The binder covers a patch of bacterial xanthine phosphoribosyltransferase made of two short helices and the loops around them, where exposed methionines and leucines lie among charged side chains. The starting design, an 81-residue minibinder, meets this surface with two helices and an N-terminal loop. The structures and binding outcomes here are all computed predictions, with no affinity measurements behind them.

Target sequence: MSYNAEKYVTWDEIQGRCLELARQILQTGKTYKKILVITRGGMFPAGILARELDIRHIETVCIDTYDTQTRKEPVLLKTPAVDYTQDVLVVDDLVDTGATLKMLRSMLQDSLVVTIFAKPEGEALVDLYHEKIAQNVWVRFPWDTYRQYVKPLAHEARGDGRD

Starting binder: GRFRFRLAADEGETPEERRERLEALLEWLKEKKAEMAKYYARKLKKSKDPKERAKLKKRKASIMEFFSRQIEAVKEALREQ

Here is the predicted structure of the unmutated complex.
């Protein structure tokens, strides 16, 4: 994918956008008992939404599509048996093409999927988003550009700093 | 965000075990595709808002296309030598 532009997002912007997203979620009139986070980017908006919506149960996506000793179908996400039939709020930072969401929706048909940003290719897979952005824009989130131009510390520990 | 079905043989997996696994996966994918088609048919029957209907149709198309591509990939893998 060639990018024609970048969009820098600050922590203050994230806070404000997530607050507005929380208001939109409340306006649905529905109470959600669990947040399902699409990692890693979804973790950041999920923390804000969990606080603002007073949701205590947070889980991450875990899909295992492989089992060499059986002919079983892919392993579904681990959920509390009672809560999985309840309304689930699925959170990501941005939807691009939405490959993970296409699978998740086959398993969580009545969930509400929310992101901060949505690109055209994945927009239809999201129920609520704060802003639509062009497909060829590279969004630079504050958690990916911490202190700007700094690679993950784990890359420095490997000794050569490859990008 | 990355989701991949494992089509190549696993460590220690015989060709027959791989074939059985892929056949089970193919069956599961077909079943899920059919379930989603029925789900969206019901959602579209209940939806009256044109914007909501348009979004549901686009969502359905995207999901159906995704499952069709996975089904074809598994079928192709089952044909491999």
């Amino acid at each position: 994918m060639s990018y024609n532009a970048e969009k820098y997002v600050t922590w203050d912007e994230i806070q404000g956008r997530c607050l507005e997203l929380a208001r939109q979620i409340l306006q649905t009139g529905k109470t959600y008992k669990k947040i399902l986070v699409i990692t890693r980017g979804g973790m950041f908006p999920a923390g804000i939404l969990a606080r603002e919506l007073d949701i205590r149960h947070i889980e991450t996506v875990c899909i295992d599509t492989y089992d060499t000793q059986t002919r079983k179908e892919p392993v579904l996400l681990k959920t509390p048996a009672v809560d999985y039939t309840q309304d689930v709020l699925v959170v990501d930072d941005l939807v691009d093409t939405g490959a993970t969401l296409k699978m998740l929706r086959s398993m969580l048909q009545d969930s509400l999927v929310v992101t901060i940003f949505a690109k055209p290719e994945g927009e239809a897979l999201v129920d609520l988003y704060h802003e639509k952005i062009a497909q060829n824009v590279w969004v630079r989130f504050p958690w990916d550009t911490y202190r700007q131009y700094v690679k993950p510390l784990a890359h420095e520990a490997r000794g050569d700093g490859r990008d | 965000g990355r989701f991949r079905f494992r089509l190549a043989a696993d460590e220690g997996e015989t060709p027959e075990e791989r074939r059985e696994r892929l056949e089970a996966l193919l069956e599961w994918l077909k079943e899920k595709k059919a379930e989603m088609a029925k789900y969206y048919a019901r959602k579209l029957k209940k939806s009256k808002d044109p914007k909501e209907r348009a979004k549901l149709k686009k969502r359905k198309a995207s999901i159906m296309e995704f499952f069709s591509r996975q089904i074809e990939a598994v079928k192709e893998a089952l044909r491999e030598q």

Every swap is in the binder, and each mutant is made from and compared with the template, the best design so far.

Is the D10G, F66I mutant predicted to lose affinity, given that loop residue D10 has no steady contact and F66, in helix 2, rests on target K102 and M103? Yes, by a large margin. No reliable pose emerges, so new contacts cannot be read. Isoleucine may cover the methionine less well than a ring does, or glycine may loosen the loop.

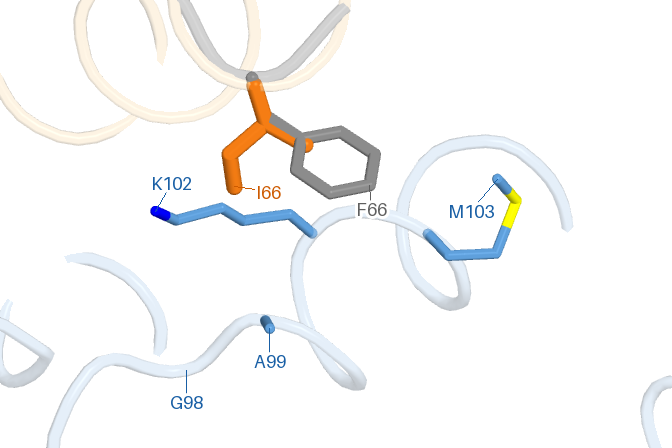
F66I is overlaid on the template's pose near target K102 and M103, with the old side chain gray, the new one orange and target residues blue. These views use one predicted model apiece and draw its polar contacts as dashes; only those that persist from model to model count as bonds in the text.

Which way does predicted affinity move with F3L, Y39Q and R59Q? Binder F3 lies against target I63, T65 and M103, while Y39 hydrogen-bonds to target Q109 and D110. Binder R59 forms a salt bridge with target D127, bonds to the A124 backbone and leans on L125 and the like-charged R105. It moves sharply downward, and the model cannot place the binder with confidence. Three contacting residues change at once, so none can be singled out.

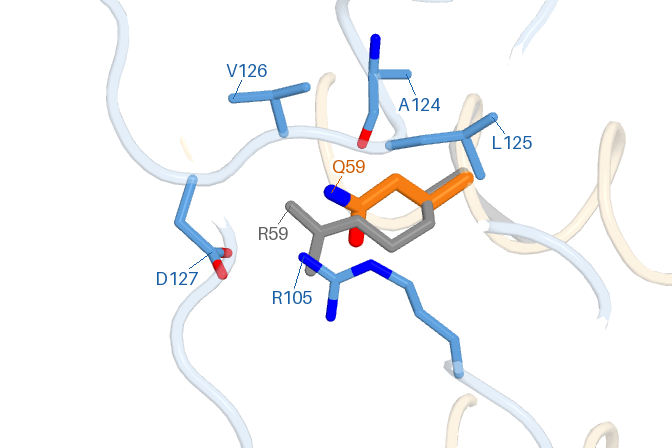
R59Q is overlaid on the template's pose beside target R105, A124 and D127.

Is the L25Y, W28N, R59Q mutant expected to bind more tightly than the template? In helix 1, L25 has no lasting contact and W28 covers target M103 and M107; R59 again gives up its bridge to target D127. No, far less tightly, with no dependable pose. A small polar asparagine is probably a poor partner for two methionines, though R59Q could matter as much.

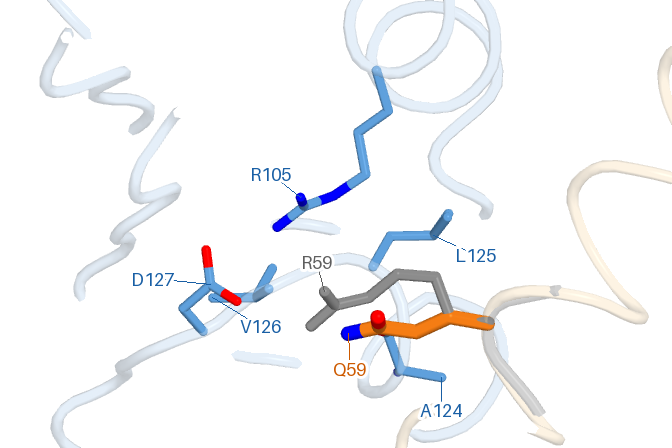
R59Q is shown on the template's pose with target R105, L125 and D127.

Is modelled binding enhanced by F3V and K32Q, where F3 contacts target I63, T65 and M103 and K32 only grazes target S106? No, it is greatly diminished. Binder V3 sits against target T65, A99, T100 and M103, and Q32 hydrogen-bonds to target S106. However, binder F66 and F67 both leave target M103, and binder K55 stops packing on target A124. The new hydrogen bond seems poor compensation for the lost nonpolar contact.

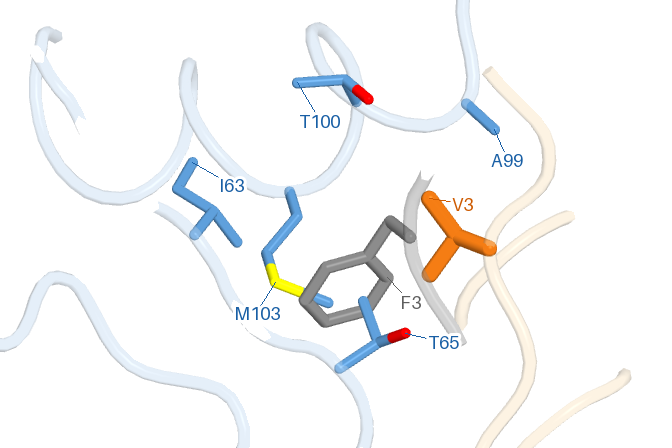
F3V is shown among target I63, T65, A99, T100 and M103.

Would the predictions prefer R4Y, M36F and R59F over the template? Binder R4 brushes target T65, M36 lies on target R105 and S106, and R59 pairs with target D127. No, the template is predicted to bind far better, and the mutant finds no convincing pose. Phenylalanine cannot supply arginine's salt bridge or side-chain hydrogen bond. Every mutant replacing R59 fares badly, which suggests it matters, although each carries other swaps.

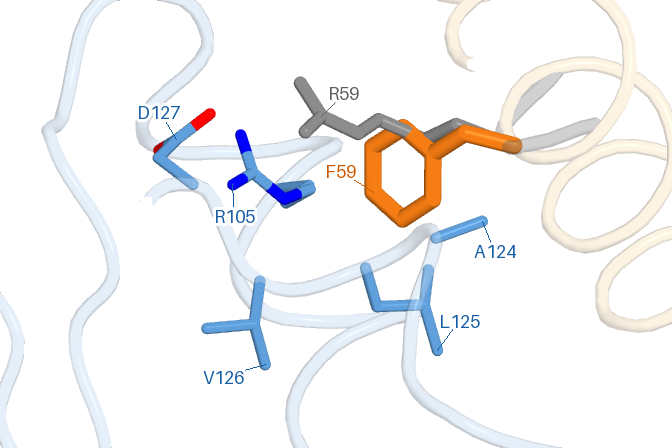
R59F is overlaid on the template's pose near target R105, A124 and D127.

Does the R4N, R21Q mutant lose predicted affinity, when R4 only skims target T65 and R21, in helix 1, has no stable contact? No, it gains affinity and becomes the template. The pose shifts: binder N4 hydrogen-bonds to target D67, and Q21 rests on target K78. Binder L25 and K32 now pack on target L76 and S106, respectively, while binder F3 and F5 leave target M103 and binder K58 leaves target A124. Removing a positive charge may let helix 1 approach the target's K78, but either swap could be responsible.

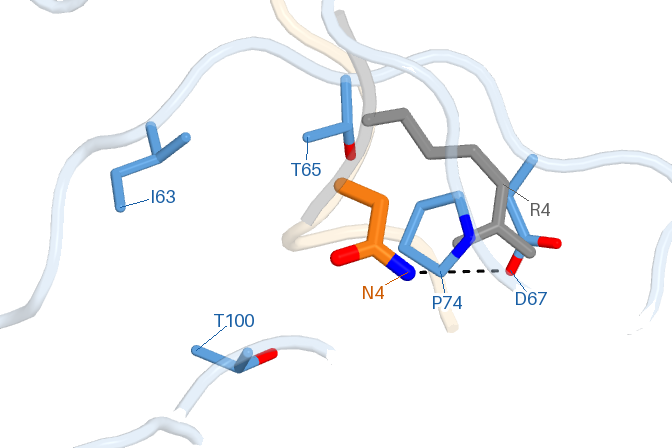
R4N is shown near target T65 and D67, with the old binder overlaid on the new pose.

Where does computed affinity go with F66W and Q70M? Binder F66 now touches target E73, K102 and M103, and Q70 hydrogen-bonds to the backbone of target P74 and L76. It stays about level, and the template is kept. In a shifted pose, W66 spans target L76, K102, M103 and S106, and M70 meets target V75. Helix 1 gains polar contacts, but binder W28 leaves target M103 and binder I63 leaves target L125. The broader ring may offset the hydrogen bonds that methionine cannot make.

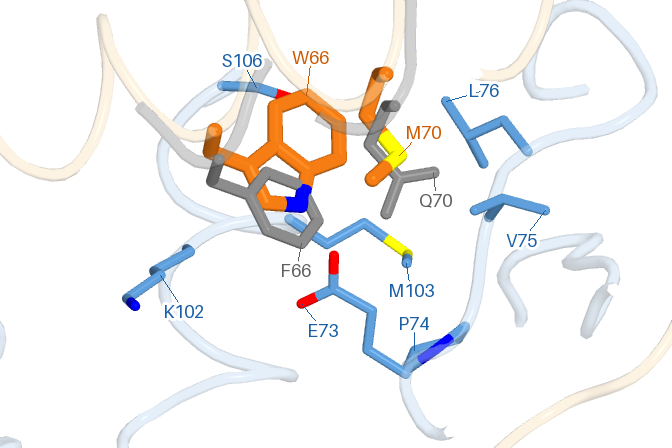
F66W and Q70M are shown with target P74, V75, L76, K102 and M103.

Does the model have the A24E, R69I mutant binding more tightly? Binder A24 is just within reach of target T79, and R69 forms a salt bridge with target E73 close to target K102. No, less tightly. Binder E24 still only grazes target T79, and I69 lies against target E73. The pose moves, bringing binder L7 to target L77 and binder E65 to target K72. Giving the glutamate a nonpolar neighbour in place of its charge partner is a plausible cost.

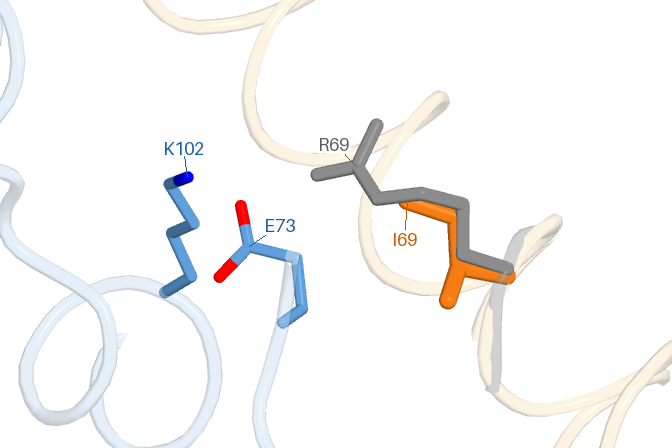
R69I is shown beside target E73 and K102.

Do Y39F and F66W enhance predicted binding, with Y39 now only brushing target Q109 and F66 contacting target E73, K102 and M103? Yes, and both swaps enter the template. Binder F39 settles on target Q109, and W66 again reaches target L76, K102, M103 and S106. Binder E35 gains a hydrogen bond to target Q109, while binder W28 and K32 slip off target M103 and S106. Tryptophan may pay off here because Q70 is retained, but Y39F could equally supply the gain.

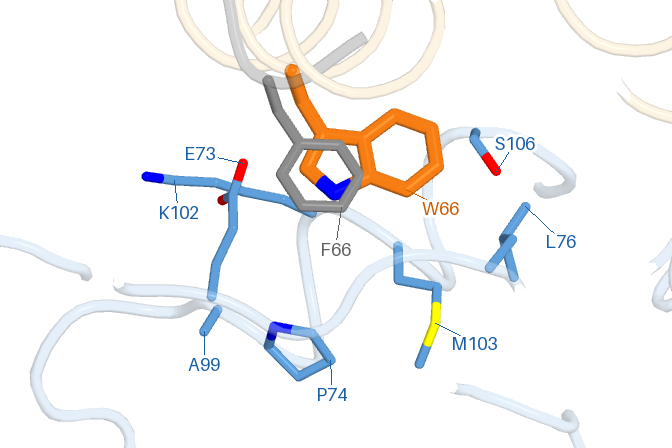
F66W is shown among target L76, K102, M103 and S106.

Would F3Y, D10Q and S62M be favored in the predictions? Neither F3 nor D10 holds a steady contact in this template, and S62 lightly touches target K102 and L125. Yes, the mutant is expected to bind better and takes over as template. Binder Q10 packs against target L77 and M62 against target L125, while Y3 merely skims target I38, T39 and T100. Binder R6 loses contact with target Y66. Covering two leucines with longer, uncharged side chains is a likely benefit.

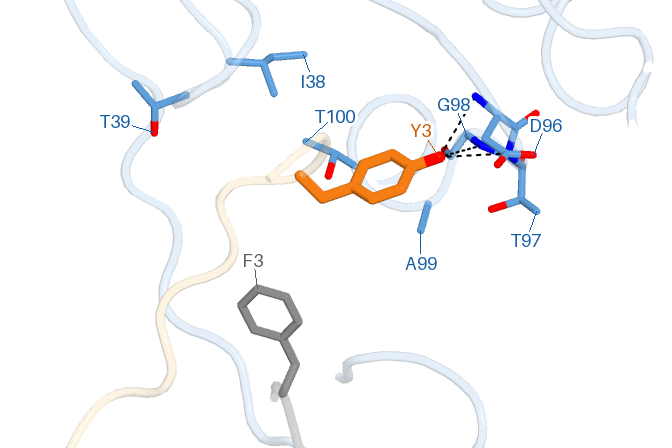
F3Y is shown near target I38, T39 and T100, with the old binder overlaid on the new pose.

Is affinity predicted to fall with F5L and A9Q, where F5 lies on target P74 and T100 and A9 has no regular partner? No, it is roughly preserved, and the template stands. Binder L5 only grazes target D67, Q9 only grazes target Y66, and binder Q70 stops packing on target V75. The ring's contacts appear dispensable in this setting.

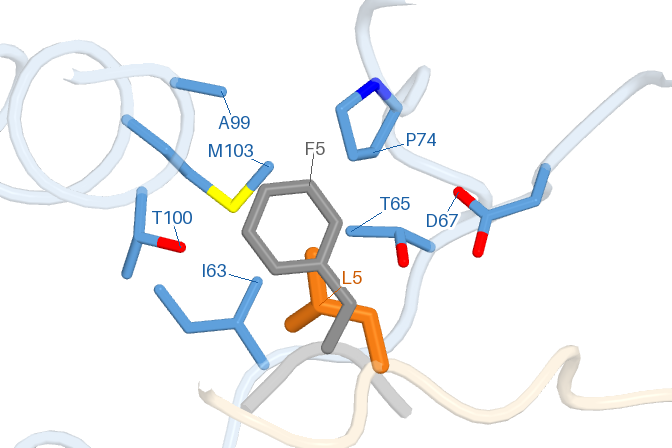
F5L is shown with target D67, P74 and T100.

In which direction do Y3L, K32W and K58R move modelled affinity? Binder Y3 skims target I38, T39 and T100, K32 rests on target S106 in this template, and K58 on target A124. They move it downward. Binder L3 has no steady contact, while W32 and R58 hydrogen-bond to the backbones of target S106 and P120, respectively. The pose shifts, and although binder I63 gains target S106, binder W28 loses target M107 and binder E35 loses target Q109. A bulky tryptophan may displace helix 1.

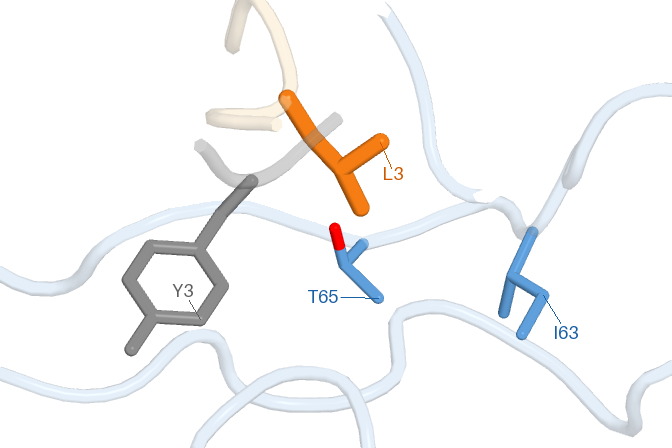
Y3L is shown near target I63 and T65, with the old binder overlaid on the new pose.

Is the E35Q, K58R mutant predicted to bind more tightly, given that E35 hydrogen-bonds to target Q109 and K58 lies on target A124? No, about as tightly, so the template remains. Binder Q35 has no lasting contact, while R58 keeps target A124 and bonds to the backbone of target P120 and E121. These exposed hydrogen bonds may be worth little, or gain and loss may cancel.

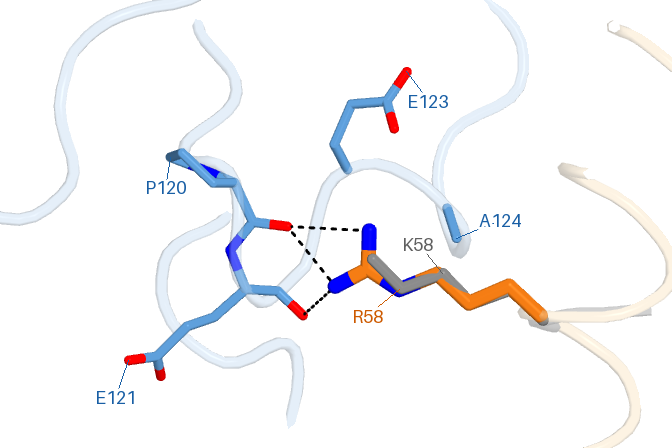
K58R is shown beside target P120, E121 and A124.

Is computed binding enhanced by Y3L and E35Q, which replace light contact with target I38, T39 and T100 and a hydrogen bond to target Q109? No, it is essentially unaltered, and neither swap is kept. Neither new residue holds a steady contact, and binder Q70 comes off target V75. Since Y3L and K58R are each tolerated alongside E35Q, K32W is the likeliest cause of the loss when it accompanies them.

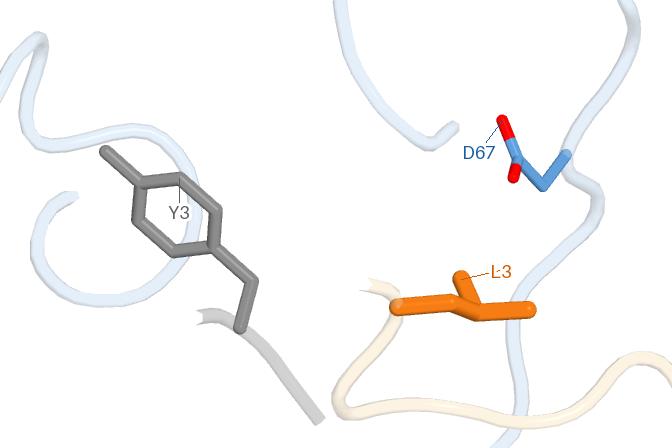
Y3L is shown near target D67, with the old binder overlaid on the new pose.

Would the model prefer G1M, R6F and W28R over the template? Binder G1 has no stable contact, R6 hydrogen-bonds through its backbone to target T65, and W28 lies across target T79, P80 and M107. No, the template is predicted to bind better. None of the new residues makes steady contact, and in the shifted pose binder L25 leaves target L76 and K78 while binder M36 leaves target S106. Arginine, like asparagine earlier, probably suits this largely nonpolar patch poorly, though the loop's lost backbone bonds may also count.

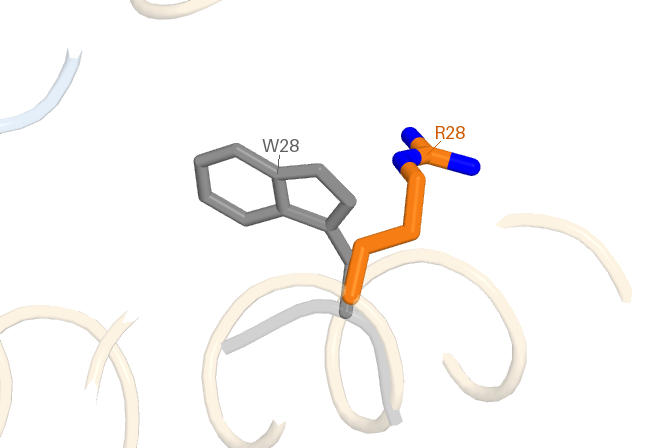
W28R is shown with the old binder overlaid on the new pose and no target residue close enough to draw.

The best design overall carries F3Y, R4N, D10Q, R21Q, Y39F, S62M and F66W. It is predicted to bind far better than the start, with a confidently modelled interface.

Final binder: GRYNFRLAAQEGETPEERREQLEALLEWLKEKKAEMAKFYARKLKKSKDPKERAKLKKRKAMIMEWFSRQIEAVKEALREQ

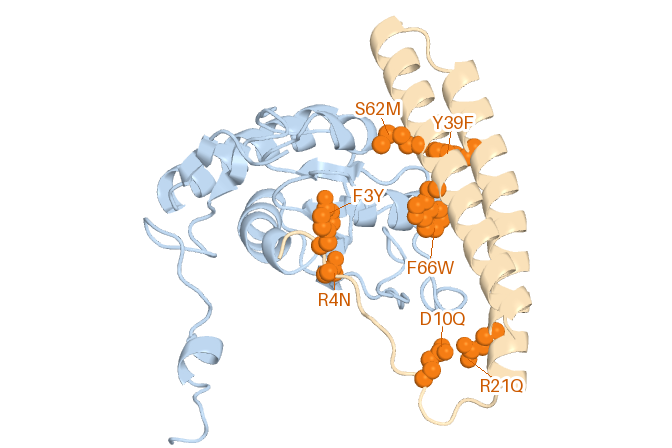
The whole final complex is shown with the target pale blue, the binder pale orange and the side chains that differ from the start as orange spheres.

The predictions favor large aromatics at the core: binder W66 over target L76, K102, M103 and S106, and binder W28 over target T79, P80 and M107. Around them, uncharged side chains fit well, with binder Q10, Q21, L25, F39 and M62 on target L77, K78, L76, Q109 and L125, respectively. Polar contacts hold the edges. Binder R59 and R69 pair with target D127 and E73, binder Q70 bonds to the backbone of target P74 and L76, and the binder's loop meets target T65 through its backbone and target T39 through N4.

Because swaps come in groups, these assignments remain inferences. The predictions argue against polar or charged residues at binder position 28, a smaller side chain at 66, removing the arginines at 59 and 69, and replacing K32 with glutamine or tryptophan. In the final design, binder positions 3, 5, 9, 35 and 58 appear more forgiving.